A protein surface that mixes greasy and charged groups asks two things of a binder: cover the nonpolar parts, and leave no polar group cut off from water without a partner. This site on HycI, a hydrogenase maturation peptidase from Bacillota, is such a surface. Its loops display aromatic rings, prolines and exposed backbone, beside a helix carrying both acidic and basic side chains.

The target sequence: MKVVNEFLNLLQGGNKIAFLGVGAPLRADDSIGLYIVSELEKKLKKDSKREYLFCLGELAPENFSGMIRRWSPSHVVIVDAAEIEGEPGSFSLIPSDKIEGASFSTHILPLKILVDYFKQTIGCQIIIVGVRPKLLEFAYPVTDKVKNAADQFICEICEKL

The starting design, an 89-residue minibinder: HVEMEEFEQGDFRWIRVEIEGRVFAILGAERIDNYYIRLYDEDDNILSEERIPLEDIESSDDEERIFHEQAEAIIERLEEELEEEEEEQ

In silico complex, binder last:
């Protein structure tokens, strides 16, 4: 996936990477950010080169802001379903200055406020991974199309990171 | 009556429950030191939560058994509560 190469470029030189998954756990493809971060926690190899922190923020990712701030990462990677262009399962890196123009699953606090907090207090790089959803119905799983795309992203990250 | 469908995806296990046209979900998930079993309504409100320390869970099979035992109890309580609501109308 082209998005993986762009993502890895943004992580160059990073030694402490915090992953923050966002989404409604029981709203089908809206939970894809939670799925991705959970799978990365299981599959990313632990080594002495990099440290990782994995946070499942659900609909209140700001609850992790203090923990992430104190951990002081080089990079914060936010993964969320987003109304981006393309078919369901399309991935995009969303620039910080385009956050307000995108629809995310963040429920209470606009994602921009959280991103600005991390930039101001930590001075880290922020990477926002958006995934195009298909189904948003209550208590159904992530659709096969979105899950298969996410599994490819996870696999490539784990091979190349 | 009661209609149920169970799903497992990633680290999450849940049961979608429909009782008298109302939809709920019972979600089991690991968080740090605990296994959480939560009841949700279809507006994503958490109606109840049980916490079981992970040190008290011996295996994946034990976790699954605990989930199903707790889910059964939750469904029974939901049925009783909905019957009481109907009788009060």
């Amino acid at each position: 996936m082209k998005v993986v190469n762009e993502f890895l470029n943004l992580l160059q030189g990073g030694n402490k990477i915090a992953f923050l998954g966002v989404g409604a756990p029981l709203r089908a493809d809206d939970s894809i950010g939670l799925y991705i971060v959970s799978e990365l926690e299981k599959k990313l190899k632990k080594d002495s080169k990099r440290e990782y922190l994995f946070c499942l923020g659900e609909l209140a990712p700001e609850n992790f802001s203090g923990m992430i701030r104190r951990w002081s990462p080089s990079h914060v990677v936010i993964v969320d379903a987003a109304e981006i262009e393309g078919e369901p399962g399309s991935f995009s890196l969303i620039p910080s200055d385009k956050i307000e123009g995108a629809s995310f699953s963040t429920h209470i606090l606009p994602l921009k406020i959280l991103v600005d907090y991390f930039k101001q207090t930590i001075g880290c790089q922020i990477i926002i991974v958006g995934v195009r959803p298909k189904l948003l119905e209550f208590a159904y799983p992530v659709t096969d199309k979105v899950k298969n795309a996410a599994d490819q992203f996870i696999c490539e990250i784990c091979e190349k990171l | 009556h009661v209609e149920m469908e169970e799903f497992e995806q990633g680290d999450f296990r849940w049961i979608r429950v429909e009782i008298e046209g109302r939809v709920f979900a019972i979600l089991g998930a690991e968080r740090i030191d605990n296994y959480y079993i939560r009841l949700y309504d279809e507006d994503d409100n958490i109606l109840s939560e049980e916490r079981i320390p992970l040190e008290d869970i011996e295996s994946s099979d034990d976790e699954e058994r605990i989930f199903h035992e707790q889910a059964e109890a939750i469904i029974e309580r939901l049925e009783e509560e909905l019957e009481e609501e109907e009788e009060e109308q």

The starting design faced the site with a sheet of strands and their connecting loops, and each mutant was built on the running best and compared with it. All structures and binding outcomes here were computed, and none was measured.

## Mutant 1: Ala25

It would seem from the prediction that changing alanine 25 to glycine left affinity for the target higher. On the binder's third strand, the alanine methyl had rested against the target's Leu26 and Phe138, which glycine only grazed. The binder's Tyr40 gained contact with target Pro25, while its Asp44 stopped leaning on target Arg27. Removing the methyl may have let the surrounding larger side chains settle more comfortably. This mutant became the running best.

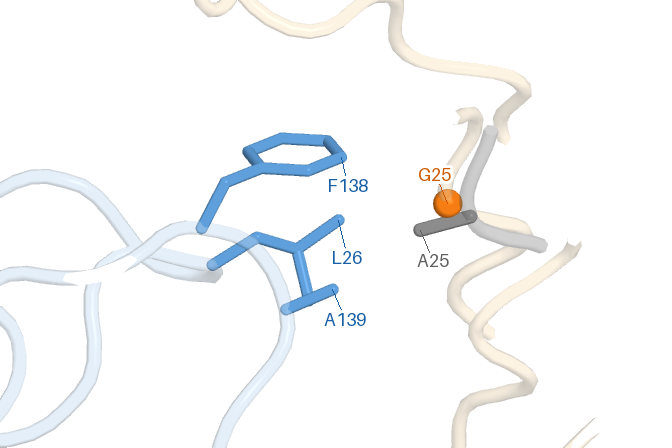
Alanine 25 to glycine beside target Leu26, Phe138 and Ala139, with the old side chain in gray, the new in orange and target residues in blue. In every panel, a dashed line is a polar contact in that particular model; only those that persist from model to model count as bonds in the text.

## Mutant 2: Gln9 and Trp14

In the variant combining glutamine 9 to glutamate and tryptophan 14 to valine, predicted recognition of the target was far poorer. Glu9, on the first strand, formed a salt bridge with target Lys147, but lost glutamine's contact with Pro141 and its hydrogen bond to the Val142 backbone. On the second strand, tryptophan had spanned target Leu26, Ala139 and Pro141 and hydrogen bonded to the Ala139 backbone; valine reached only Leu26. Neither new side chain can normally donate a hydrogen bond, a plausible problem against exposed backbone, though the blame could not be divided between them.

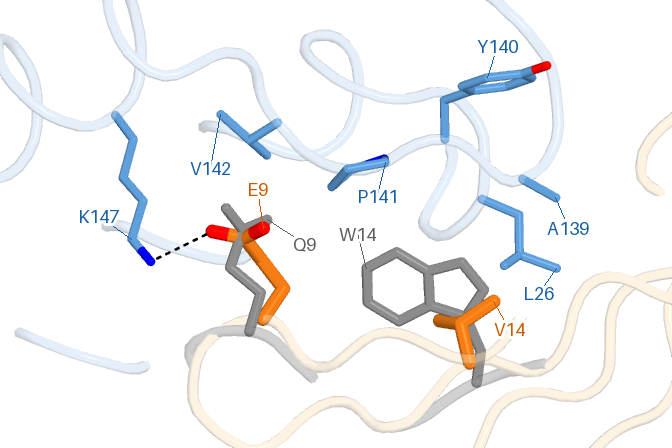
Glutamine 9 to glutamate and tryptophan 14 to valine, with target Leu26, Ala139, Tyr140, Pro141, Val142 and Lys147.

## Mutant 3: Phe7

Here's the deal with the phenylalanine 7 to isoleucine variant: it was predicted to bind the target far worse. The first-strand ring had lain against target Tyr140 and Pro141, whereas isoleucine touched only the proline. The binder's Trp14 also lost its hydrogen bond to the Ala139 backbone. Hydrophobicity alone was apparently insufficient, perhaps because a short, branched side chain lacks a ring's reach and flat face.

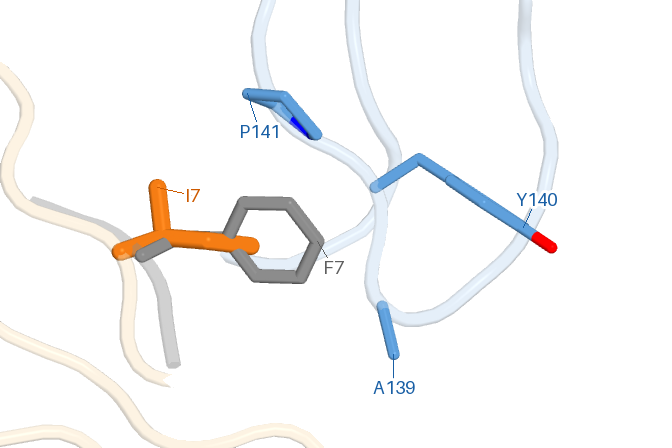
Phenylalanine 7 to isoleucine, with target Ala139, Tyr140 and Pro141.

## Mutant 4: Glu30

Grafting glutamate 30 to arginine onto the running best left its predicted grip on the target about the same. Neither side chain at this third-strand position made lasting contact with the target, which probably explains why a full charge reversal mattered so little. The edit was not kept.

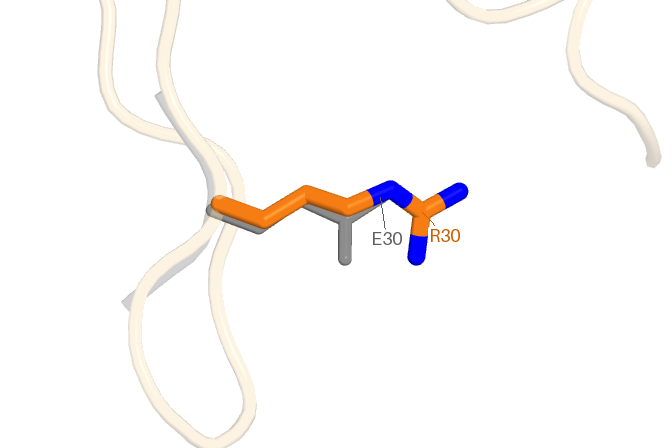
Glutamate 30 to arginine, with no target residue near enough to draw.

## Mutant 5: Glu20 and Ile32

It would seem that glutamate 20 to asparagine, together with isoleucine 32 to asparagine, left computed affinity roughly where it was. Both positions lay in binder loops and did not engage the target before or after. The binder's Leu27 and Tyr40 lost contact with target Pro25 at no evident cost. Neither edit was carried forward.

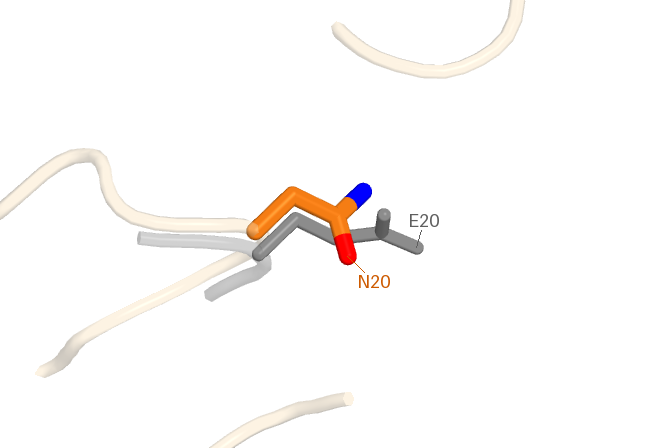
Glutamate 20 to asparagine, with no target residue in drawing range.

## Mutant 6: His1 and His68

In the variant with histidine 1 to glycine and histidine 68 to tyrosine, predicted recognition was intact. The first position was the binder's N-terminus and the second lay in its helix. Old and new residues alike had no stable hold on the target, and the running best stayed as it was.

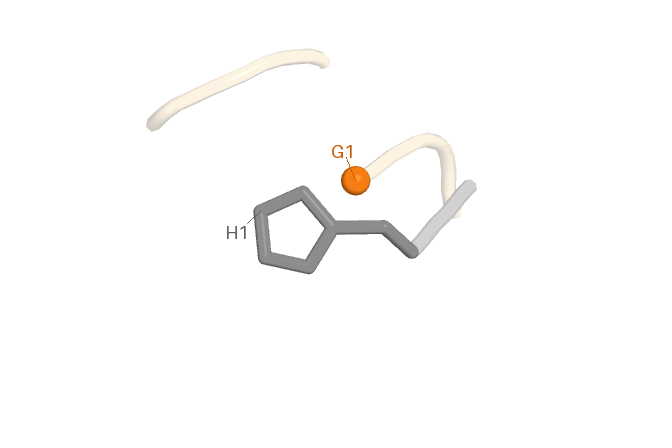
Histidine 1 to glycine, with no target residue close enough to show.

## Mutant 7: Arg51

The arginine 51 to isoleucine variant was modelled as binding the target about the same. Isoleucine generally suits a strand, but here on the fifth strand it found no target partner, and the arginine had had none to lose. The edit was set aside.

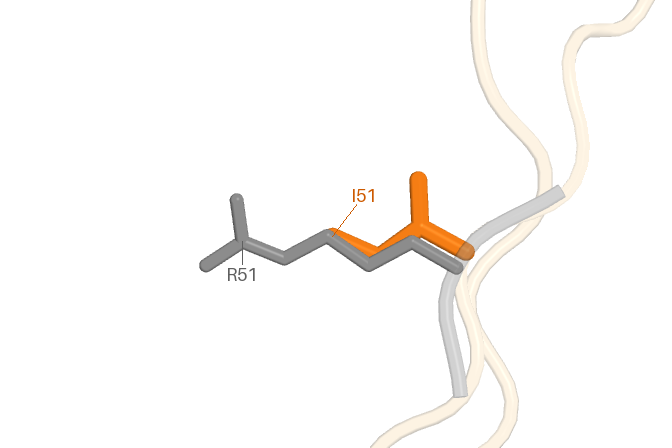
Arginine 51 to isoleucine, with no target residue nearby to draw.

## Mutant 8: Phe7

Grafting phenylalanine 7 to tyrosine onto the running best left its predicted grip essentially unchanged. Tyrosine covered target Tyr140 and Pro141 just as phenylalanine had. Set beside the isoleucine result, this suggested that the aromatic ring was what mattered, with the hydroxyl tolerated but adding little. Phenylalanine stayed.

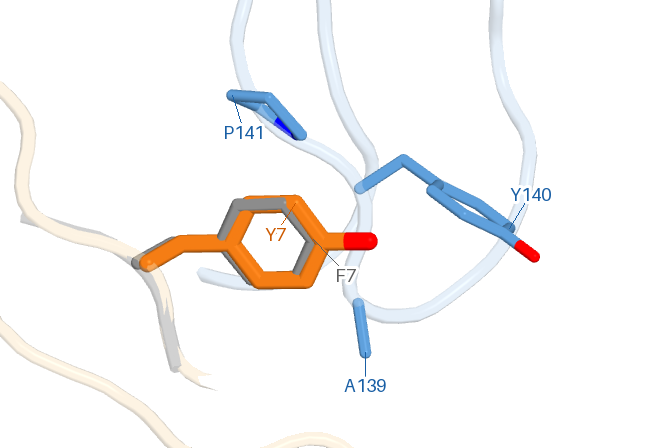
Phenylalanine 7 to tyrosine, with target Ala139, Tyr140 and Pro141.

## Mutant 9: Gly10

It would seem that glycine 10 to serine left predicted affinity about where it was. This loop glycine had only brushed Tyr35 and Glu39 on the target helix. Serine settled against both and hydrogen bonded to Ser38 and Glu39, while the binder's Gln9 lost contact with target Lys147. New hydrogen bonds often just replace bonds to water, which may be why these brought no net gain. Glycine was retained.

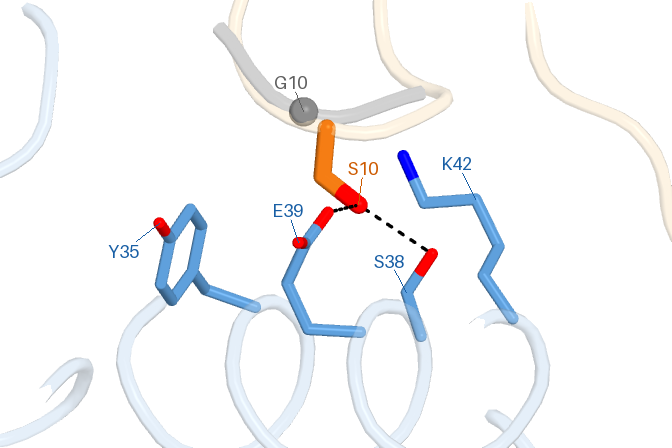
Glycine 10 to serine, with target Tyr35, Ser38, Glu39 and Lys42.

## Mutant 10: Asp41 and Glu64

In the variant pairing aspartate 41 to asparagine with glutamate 64 to lysine, computed recognition held steady. Residue 41, on the fourth strand, only skimmed target Phe138 in either form, and residue 64, in the binder's helix, engaged nothing on the target. Making the binder less negative at these spots had no apparent benefit, and the pair was dropped.

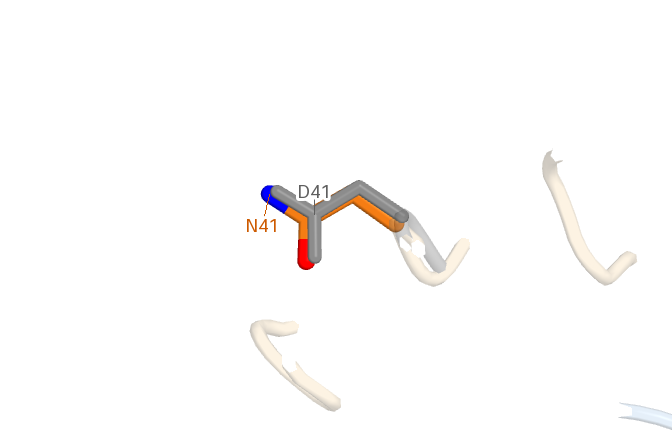
Aspartate 41 to asparagine, with no target residue near enough to draw.

## Mutant 11: Arg38

So here's the deal with the arginine 38 to isoleucine variant: it was expected to bind the target worse. Arginine had reached from the fourth strand to form a salt bridge with target Glu58. Isoleucine, shorter and uncharged, made no lasting target contact. With no other contacts shifting, the missing charge pair was the likeliest cause.

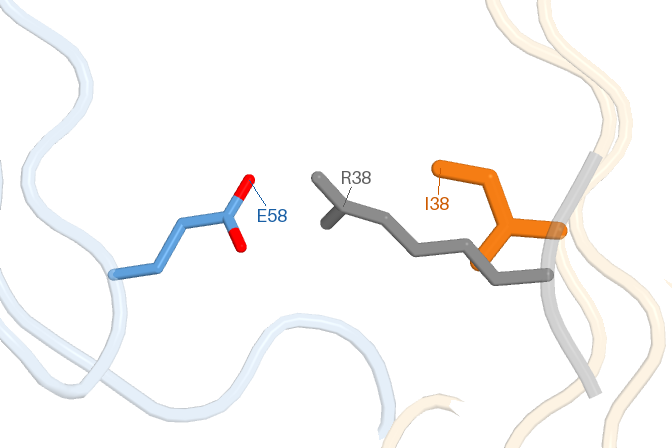
Arginine 38 to isoleucine, with target Glu58.

## Mutant 12: Glu3 and Ile15

Grafting glutamate 3 to lysine and isoleucine 15 to leucine onto the running best made no real difference to its modelled grip. These positions lay on the first and second strands, but neither engaged the target in either form. Sharing a strand with interface residues did not make them part of the interface, and neither edit was kept.

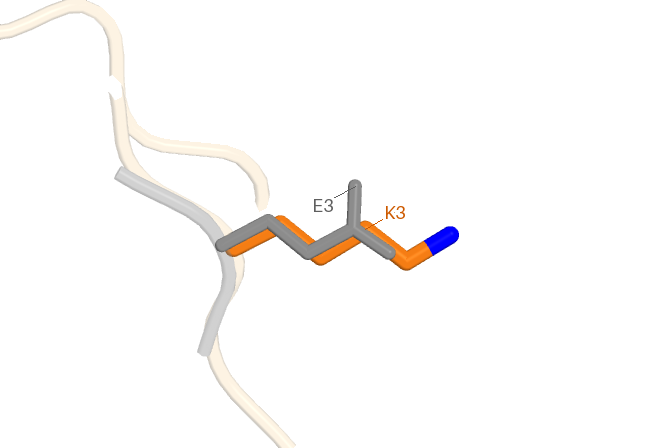
Glutamate 3 to lysine, with no target residue in drawing range.

## Mutant 13: Gly10 and Arg31

It would seem that glycine 10 to methionine, along with arginine 31 to phenylalanine, left predicted affinity lower. Methionine reached from its loop to target Tyr35 and Lys147, and the neighboring Asp11 lost its hydrogen bond to target Ser38. On the third strand, arginine had touched target Leu56, hydrogen bonded to its backbone and paired with Glu58. Phenylalanine lay against Ser38, Glu41, Phe54 and Leu56 but could make neither polar bond. Extra nonpolar contact apparently did not repay the lost polar interactions, although either edit could have been responsible.

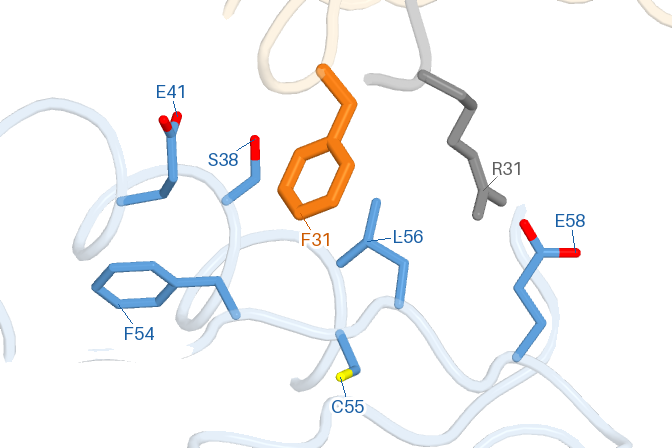
Glycine 10 to methionine and arginine 31 to phenylalanine, with target Ser38, Glu41, Phe54, Leu56 and Glu58.

## Mutant 14: Gly25

In the glycine 25 to tyrosine variant, predicted recognition was far poorer. Tyrosine pressed against target Phe138 and Ala139, where glycine had made only glancing contact with Leu26 and Phe138. Meanwhile the binder's Phe7 came away from target Tyr140 and Pro141, and Trp14 lost its hydrogen bond to the Ala139 backbone. The ring probably wedged the surfaces apart. That fitted the whole series here, in which glycine was favored over alanine and tyrosine fared badly.

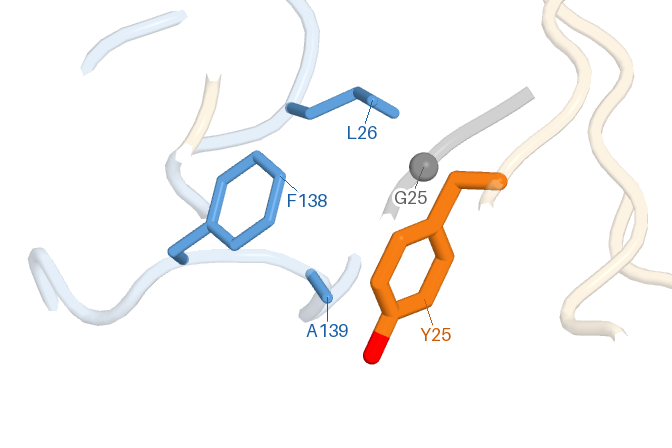
Glycine 25 to tyrosine, with target Leu26, Phe138 and Ala139.

## Mutant 15: Arg16

The arginine 16 to valine variant was computed to bind the target far worse. From the second strand, arginine had stretched along target Ala139 and Tyr140. Valine kept only Ala139, and the binder's Phe7 lost Tyr140 as well. This arginine had no salt bridge with the target, so its value probably lay in its long chain and flat guanidinium group, which can lie against an aromatic ring.

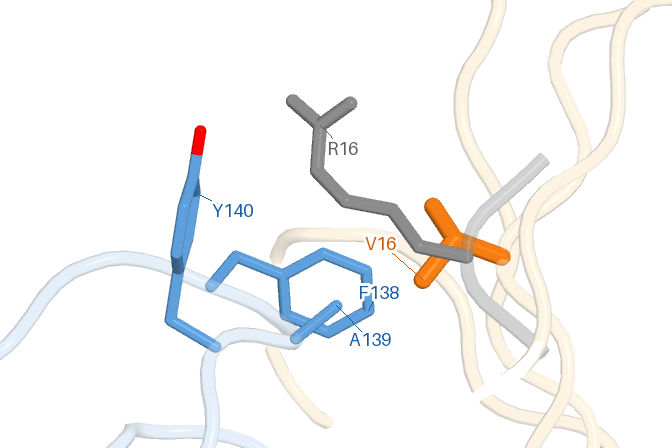
Arginine 16 to valine, with target Phe138, Ala139 and Tyr140.

## Mutant 16: Ala29 and Asp41

Grafting alanine 29 to phenylalanine and aspartate 41 to asparagine onto the running best improved its predicted grip. Residue 29, on the third strand, had no persistent target contact in either form, and residue 41 still only skimmed target Phe138. Elsewhere, the binder's Phe12 shifted from target Leu34 to Pro25 and Asp44 settled against Arg27 again, while a few other contacts faded. These changes did not clearly explain the gain. Asn41 had made no difference alongside Lys64, but Phe29 was never tried alone, so the credit stayed with the pair. Both were carried into the new running best.

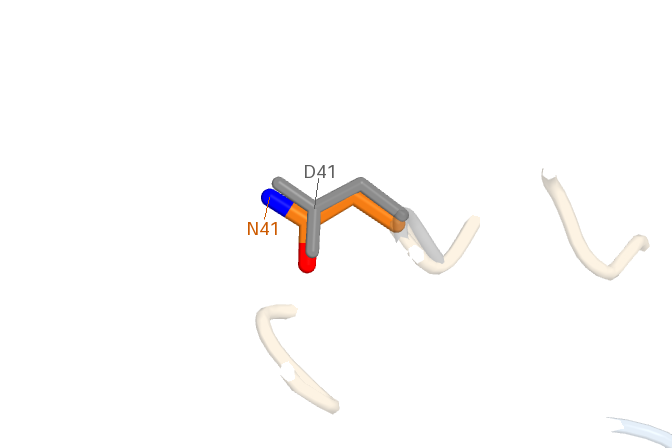
Aspartate 41 to asparagine, with no target residue close enough to show.

## Mutant 17: Glu42

It would seem that glutamate 42 to alanine left modelled affinity about where it was. This loop residue hydrogen bonded to target Arg27 through its own backbone, so alanine kept that bond, along with the contact with Phe138. The carboxylate appeared dispensable, but the edit offered no gain and was not kept.

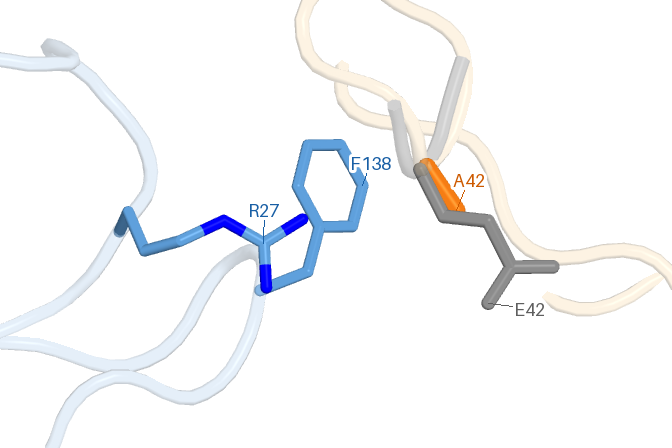
Glutamate 42 to alanine, with target Arg27 and Phe138.

## What this target wants

The overall best was mutant 16, carrying alanine 25 to glycine, alanine 29 to phenylalanine and aspartate 41 to asparagine. It was predicted to bind better than the starting design, with a confidently modelled interface.

Its sequence: HVEMEEFEQGDFRWIRVEIEGRVFGILGFERIDNYYIRLYNEDDNILSEERIPLEDIESSDDEERIFHEQAEAIIERLEEELEEEEEEQ

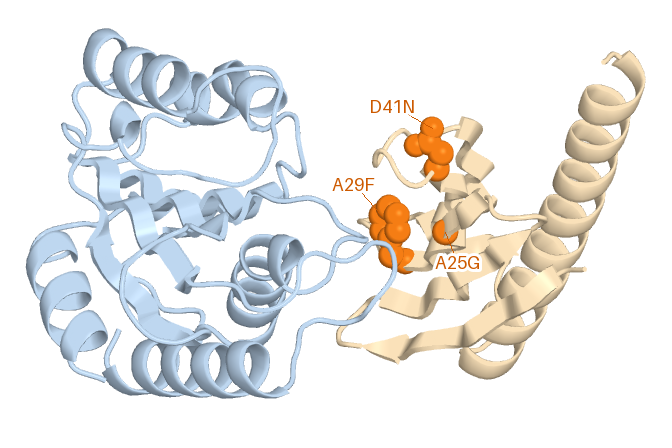
The whole final complex, with the target in pale blue, the binder in pale orange and side chains that differ from the start as orange spheres.

The predictions favored broad, long side chains around the target loop from Phe138 to Val142: an aromatic ring at binder position 7 and arginine at 16, both against Tyr140. Gln9 and Trp14 hydrogen bonded to that loop's backbone and looked worth keeping, though they were only replaced together. Position 25 did best as glycine, beside target Leu26 and Phe138, which the binder's Val23, Leu27 and Tyr40 helped cover without being tested themselves.

Around this patch, the predictions favored complementary charge, most clearly binder Arg38 against target Glu58. In the final model, binder Arg31 paired with target Glu41, Asp11 with Lys42, and Asp44 with Arg27, though none of these pairs was tested in isolation. Phe29 and Asn41 were favored together for reasons that remained unclear.

The things to avoid, by these predictions, were bulk at position 25, short branched side chains in place of the ring at 7 or the arginines at 16 and 38, and trading established polar bonds for extra greasy contact.